User: The target is a bacterial 3-deoxy-D-manno-octulosonate 8-phosphate phosphatase.

Target sequence: MSKKLNELTKRARSIRLIGMDVDGVLTSGEIVVLQTGEEIKFWNAKDRLLLAHLGKTDIPLRCAWITGRASKAVTSAAKDLKIKYVVQKSHDKKGAFDKILKKEKLSYAQAAFIGDDLIDLGLLRRVGLSVCPRDAASDVKKIVHYVSPYKGGRGVVRDVLELILKAQNKWDSITRHYLA

Starting minibinder: MGELLDLDEVIEKVLEIDPNDEAWFIFNENQDDGLFTLYAYNSESKLEYVYEEVPYPGGDILFQFSEVIEEQ

This is the structural model for those sequences.
Amino acid sequence: MSKKLNELTKRARSIRLIGMDVDGVLTSGEIVVLQTGEEIKFWNAKDRLLLAHLGKTDIPLRCAWITGRASKAVTSAAKDLKIKYVVQKSHDKKGAFDKILKKEKLSYAQAAFIGDDLIDLGLLRRVGLSVCPRDAASDVKKIVHYVSPYKGGRGVVRDVLELILKAQNKWDSITRHYLA
Amino acid sequence: MGELLDLDEVIEKVLEIDPNDEAWFIFNENQDDGLFTLYAYNSESKLEYVYEEVPYPGGDILFQFSEVIEEQ
Repeated sequence: MSKKLNELTKRARSIRLIGMDVDGVLTSGEIVVLQTGEEIKFWNAKDRLLLAHLGKTDIPLRCAWITGRASKAVTSAAKDLKIKYVVQKSHDKKGAFDKILKKEKLSYAQAAFIGDDLIDLGLLRRVGLSVCPRDAASDVKKIVHYVSPYKGGRGVVRDVLELILKAQNKWDSITRHYLA
Repeated sequence: MGELLDLDEVIEKVLEIDPNDEAWFIFNENQDDGLFTLYAYNSESKLEYVYEEVPYPGGDILFQFSEVIEEQ
């Protein structure tokens, strides 16, 4: 465990951009569709606190949300949290992520991705830090650098953000902010 | 100048240009002023249809067409 934590810490030090799927990562993966075609999303409060904090500070860690679905709920939540990049209706998550990397002038080694299912494999095999929730598809778990002990929509995003921020010596300043 | 569109209406508009649904994806970039720039990218034409969020009372997130640009 301590050797594995050392390897994860080394990967996490280089991360400047973290991409994440929405359904099954930010949410539990349940898809609730109203008769109007609108979707309801259940966000996790622990994920939200840390995402909101990052959106309000100059910590050099960009967040991106990438989903194959289109939902005004996703747009609204991302605006509220000041998420830098939100990709929706994407049939090609790698292509979308490539555009974000180009805009940020970053390499894959400087990127992390949290994915839970087969559609995420292309990105997960390329990023410098790949992560999945505990309840991810088995083929995803086999290839990622880190399988979080948390389920999708139950703190996996918070867990990964803490890992990165601790590896970069940014976590103590965050806790001090809330202790003041 | 242009009509104000929500996300679903932007998607409908771009599908009028090219009905191949799989050619499109929607990229929202959150600008420093807190407003989104929306890029509807067509992978066949390599064109980006740019929409800018217009501040709107009542909490709706609405976009207005701005320009078409070529992807670099």

Advisor: Every structure and every effect on binding here is a model's prediction, with no experiment behind it.

User: For the first round, should I expect E53->K/E71->R/Q72->K to boost binding?

Advisor: No, expect a steep decline. The binder's E53, on strand 3, and E71, in its tail, lose their salt bridges to target K79 and K99. Position 72 loses its backbone hydrogen bond to target K102, and the binder docks differently. Positive charges facing these lysines are plausibly repelled.

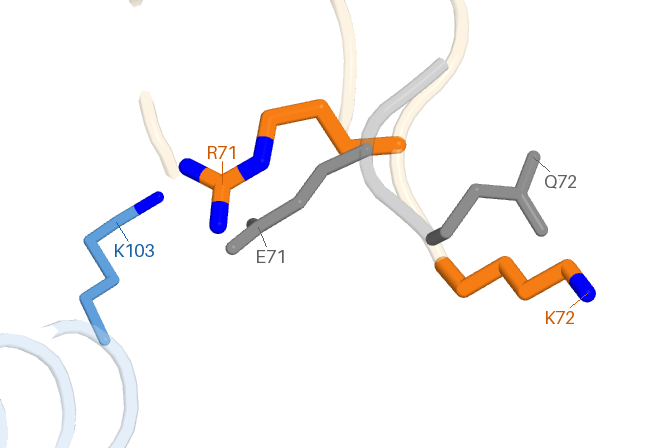
E71->R and Q72->K near target K103, with the old binder overlaid on the new pose, old side chains gray, new ones orange and target residues blue. These views use one predicted model apiece and draw its polar contacts as dashes; only those that persist from model to model count as bonds in the text.

User: Were the binder to carry F27->Y/I61->T/E71->D, how would it fare?

Advisor: Likely worse than the parent sequence. On strand 1, Y27 keeps target V87 and K103 and adds K99, but gives up Y85 and I100. In a loop, the smaller T61 retains target T75 but loses S76 and K79. D71 preserves its salt bridge, so reduced nonpolar contact may be the cost.

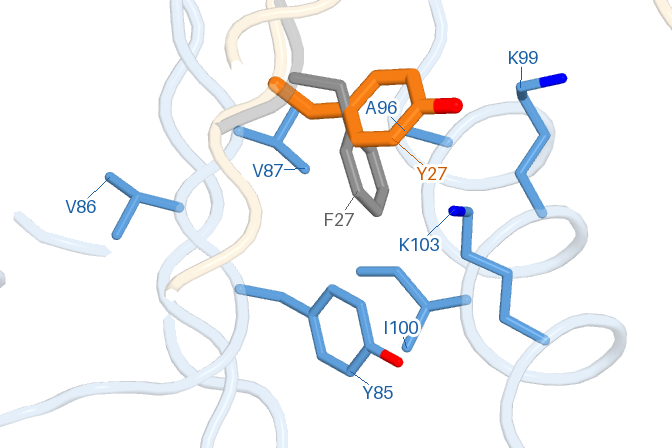
F27->Y among target Y85, V87, K99, I100 and K103.

User: Would E22->V/F25->W/E53->L make the binder better?

Advisor: Probably not; it looks far worse, and the model cannot place it reliably. In the parent sequence, loop residue E22 touches target H91, F25 on strand 1 nestles among target V87, S90, A96 and K99, and E53 pairs with target K79. Crowding by tryptophan or the loss of acids could be responsible.

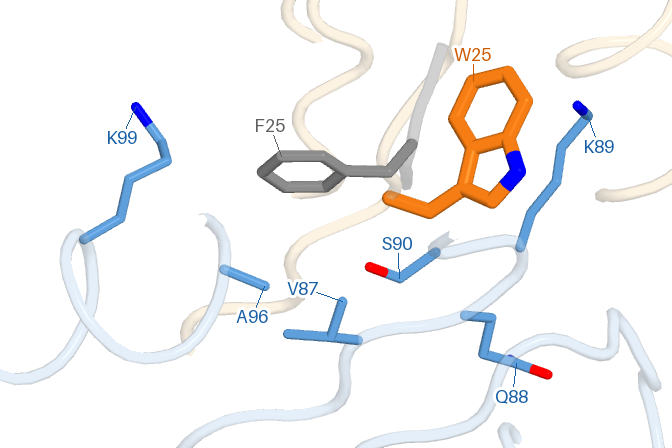
F25->W overlaid on the earlier pose, near target V87, S90, A96 and K99.

User: Should I expect D21->A to strengthen binding?

Advisor: No, a large drop is predicted. Loop residue D21 holds target K89 through a salt bridge and a backbone hydrogen bond, while alanine makes no lasting contact. The binder shifts, gaining a backbone link to target Q88 but pulling F25 off target V87 and S90. The aspartate seems to be an anchor.

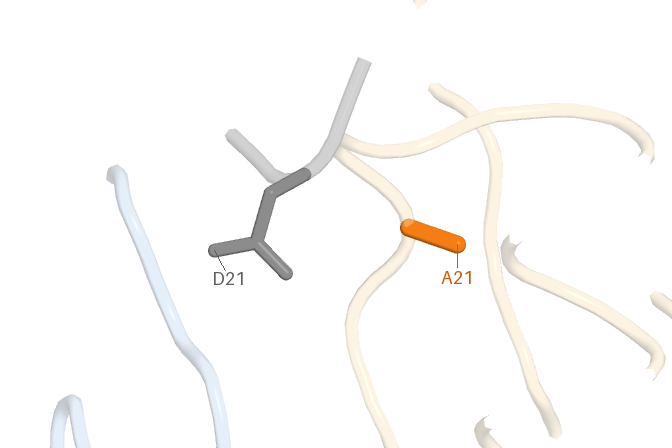
D21->A, with the old binder overlaid on the new pose.

User: How would a binder carrying L35->M compare?

Advisor: Likely on par with the parent sequence, which stays. Either side chain on strand 2 only grazes target K79, so the interface hardly changes.

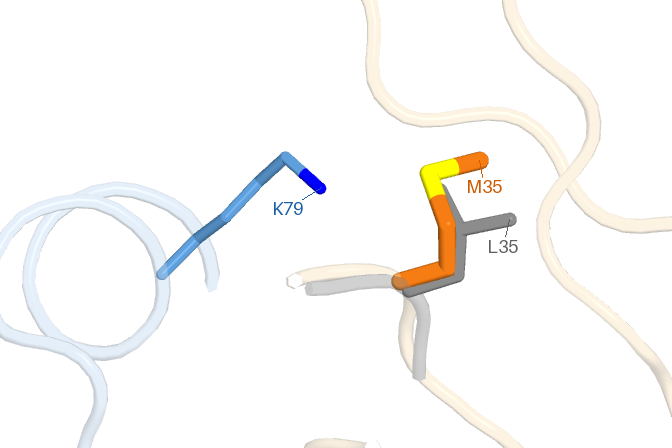
L35->M beside target K79.

User: Would D21->L/L35->F/I61->L be an improvement?

Advisor: Probably not; it looks worse. L21 rests against target K89 but cannot pair with its charge. F35 remains peripheral, and L61 keeps target T75, S76 and K79. The binder shifts, and its D6 loses a salt bridge to target K72. Given the alanine result, I suspect the missing aspartate most.

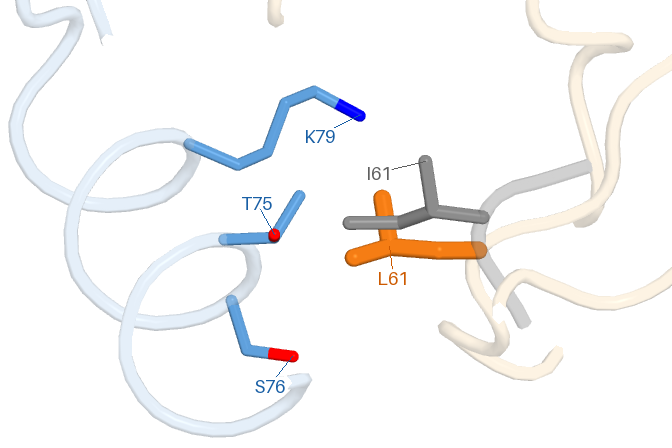
I61->L against target T75, S76 and K79.

User: Should I expect a boost from D8->G/E29->F/Y41->T?

Advisor: No, expect a severe decline, with no trustworthy docking. Phenylalanine cannot reproduce the salt bridges from E29, on strand 1, to target K84 and K103. D8 in helix 1 and Y41 on strand 2 only brush the target, though replacing them could unsettle the binder's fold. The effects cannot be separated.

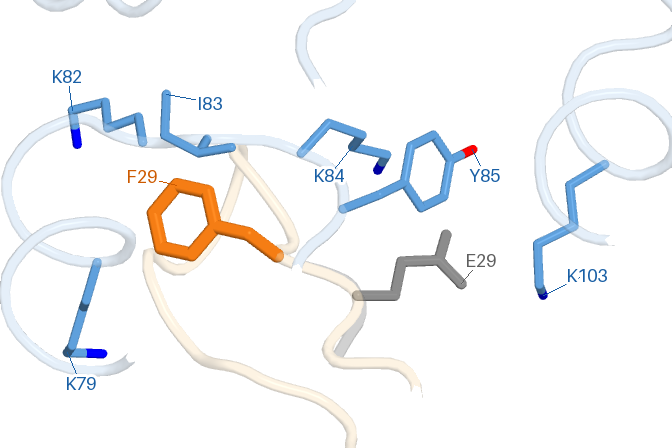
E29->F overlaid on the earlier pose, near target K84, Y85 and K103.

User: Were the binder to carry N28->E/F36->M/Q72->E, how would it do?

Advisor: Likely worse than the parent sequence. E28 forms salt bridges with target K84 and K103, and E72 with target K102. However, position 28 on strand 1 loses its backbone pairing with target V86, and M36 on strand 2 keeps target T75 and K79 but loses A78 and V86. Added charge pairs may not compensate for disturbed strand pairing.

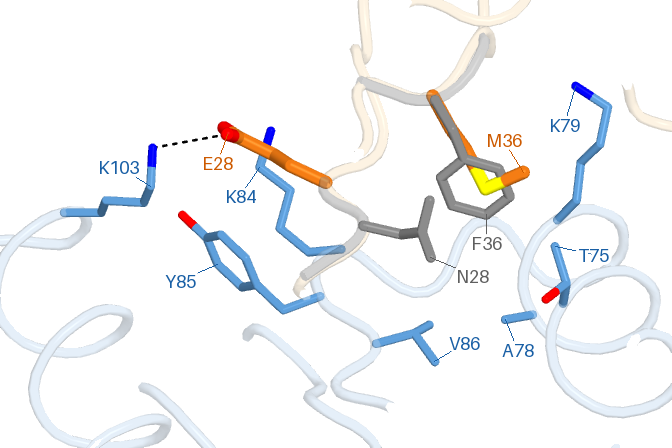
F36->M and N28->E near target T75, K79, K84, V86 and K103.

User: Would N28->L make the binder better?

Advisor: Probably, yes, and this becomes the parent sequence. Leucine keeps the backbone pairing with target V86 and adds side-chain contact with T75 and V86, whose methyl groups should suit it better than they suit asparagine. Elsewhere, binder D8 gains a salt bridge to target K72, while D21 loses its backbone hydrogen bond to target K89.

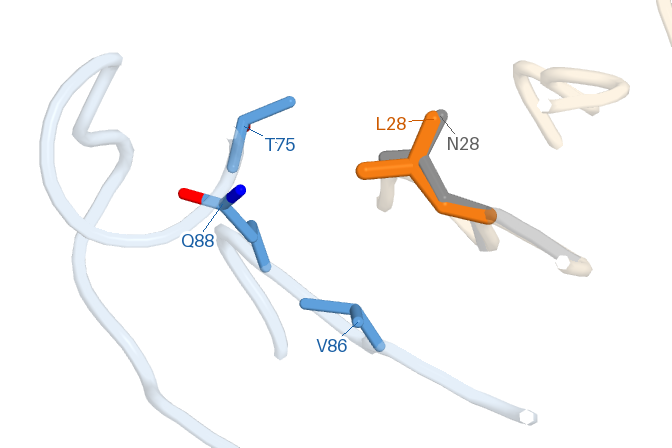
N28->L beside target T75, V86 and Q88.

User: Should I expect E53->W/E71->W/Q72->Y to boost binding?

Advisor: No, expect a decline. W53 lies against target K79 without the old salt bridge, and the aromatic tail residues let go of target K99 and K102. Bulk appears a poor substitute for these polar links.

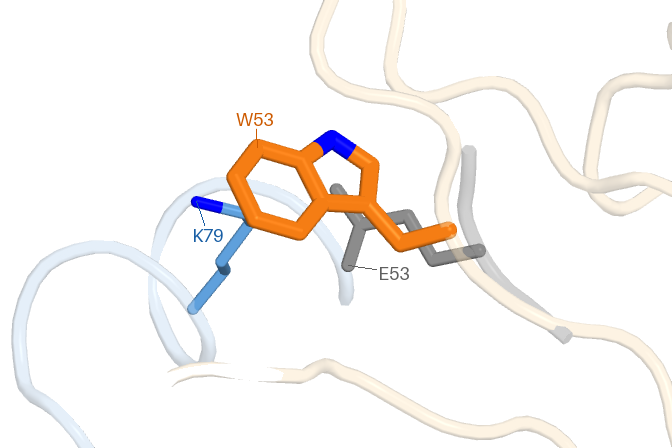
E53->W beside target K79.

User: How would D21->A fare now that the binder carries L28?

Advisor: Likely far worse than the parent sequence. The salt bridge to target K89 disappears, and binder L7 in helix 1 slips off target S71 and K72. With the backbone hydrogen bond already absent, this points to the charged side chain as what matters.

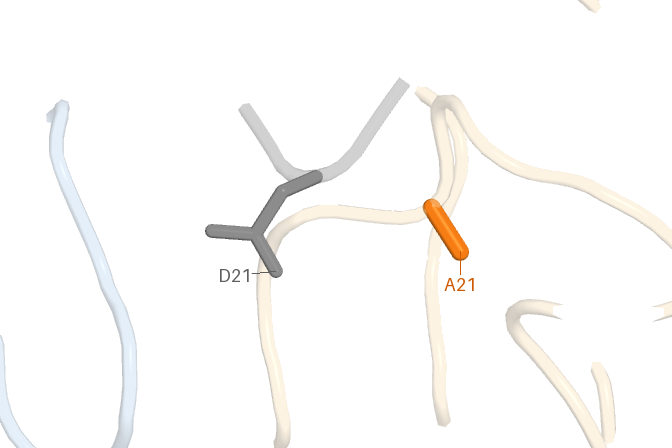
D21->A in the L28 binder, with the old binder overlaid on the new pose.

User: Would F25->E/F36->M/E48->F improve the binder?

Advisor: Probably, yes, so all three join the parent sequence. E25 stays against target V87 and S90 and adds a hydrogen bond to S90. Binder F27 trades target Y85 and I100 for A96 and K99, which F25 used to touch. On strand 3, F48 leans on target K99 in place of a salt bridge, while M36 retains only target K79. The gain may come from this rearrangement, but no single mutation can be credited.

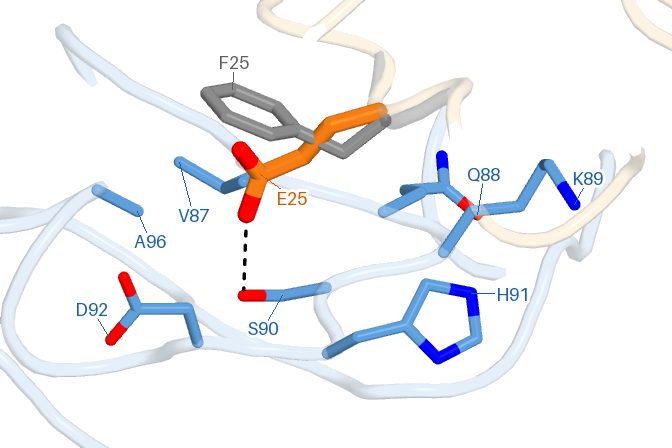
F25->E near target V87, S90 and A96.

User: Should I expect D32->E to help binding?

Advisor: No, expect essentially no change, so D32 stays. This loop residue only skims target K84, and the longer glutamate finds no steady partner.

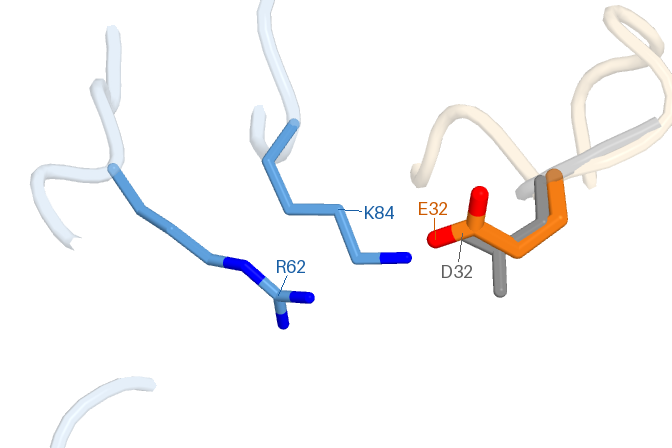
D32->E near target R62 and K84.

User: Were the binder to carry L35->I, how would it compare?

Advisor: Likely level with the parent sequence, which is kept. Isoleucine loses the faint contact with target K79, while neighboring M36 picks up target T75. Position 35 again seems to contribute little.

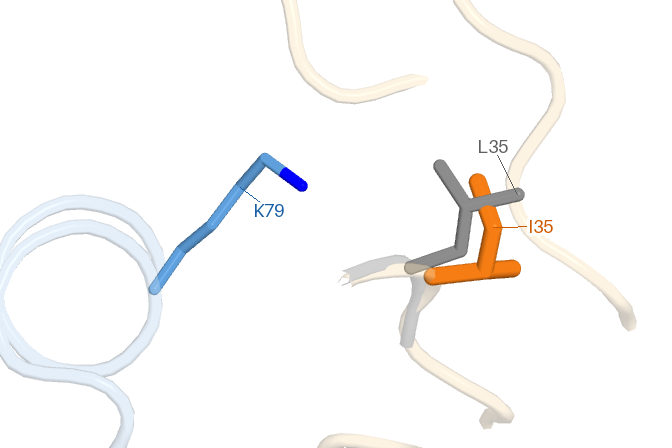
L35->I near target K79.

User: Would L28->M make the binder better?

Advisor: Probably not; it looks unchanged, and L28 stays. Methionine keeps both the backbone pairing and the contact with target T75 and V86, suggesting that either medium-sized hydrophobic side chain will do.

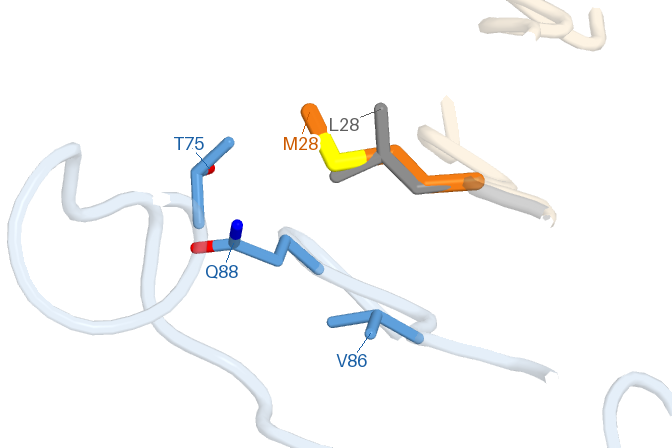
L28->M beside target T75, V86 and Q88.

User: Should I expect D21->N/E25->K/E71->M to boost binding?

Advisor: No, expect a decline. N21 offers target K89 a hydrogen bond instead of a salt bridge. K25 still touches target S90 but loses its hydrogen bond there and its contact with V87. M71 rests on target K99 without pairing charges. Removing acids and adding a lysine plausibly suits this lysine-rich surface poorly.

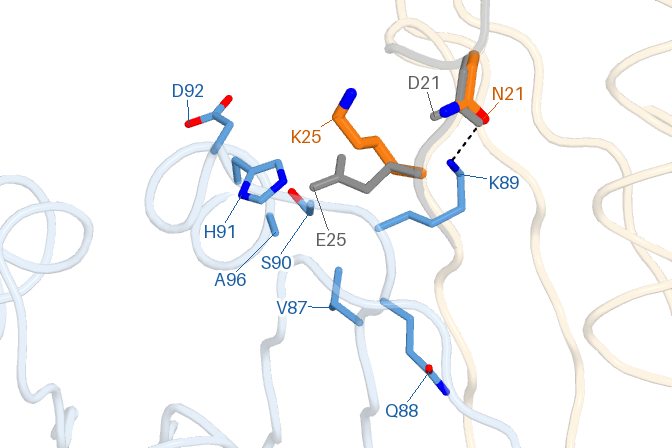
E25->K and D21->N near target V87, K89 and S90.

User: Which design comes out best, and what does this target want?

Advisor: The best carries F25->E/N28->L/F36->M/E48->F. It is predicted to bind far better than the starting design, with a confidently modelled interface.

Final sequence: MGELLDLDEVIEKVLEIDPNDEAWEIFLENQDDGLMTLYAYNSESKLFYVYEEVPYPGGDILFQFSEVIEEQ

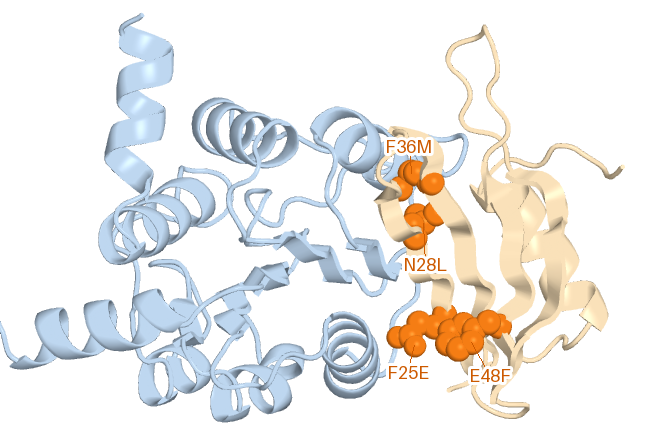
The final complex, with the target pale blue, the binder pale orange and side chains that differ from the start as orange spheres.

The predictions favor a binder whose strand 1 pairs backbone to backbone with the target, through I26, L28 and N30 to target Q88, V86 and K84. Position 28 does best with leucine or methionine against target T75 and V86. The best design also has nonpolar F27 over target V87 and A96, L7 by target A70 and S71, and I61 by target T75 and S76. E25, M36 and F48 are favored as a set, while positions 32 and 35 tolerate conservative swaps.

Around that strand, the predictions favor acids facing the target's lysines. The clearest case is D21 with target K89. Binder E29 with target K84 and K103, E53 with K79, and E71 with K99 also look worth keeping, though they change only alongside other mutations. Avoid removing the charge at 21, putting positive residues opposite those lysines, or adding acid at the expense of strand pairing.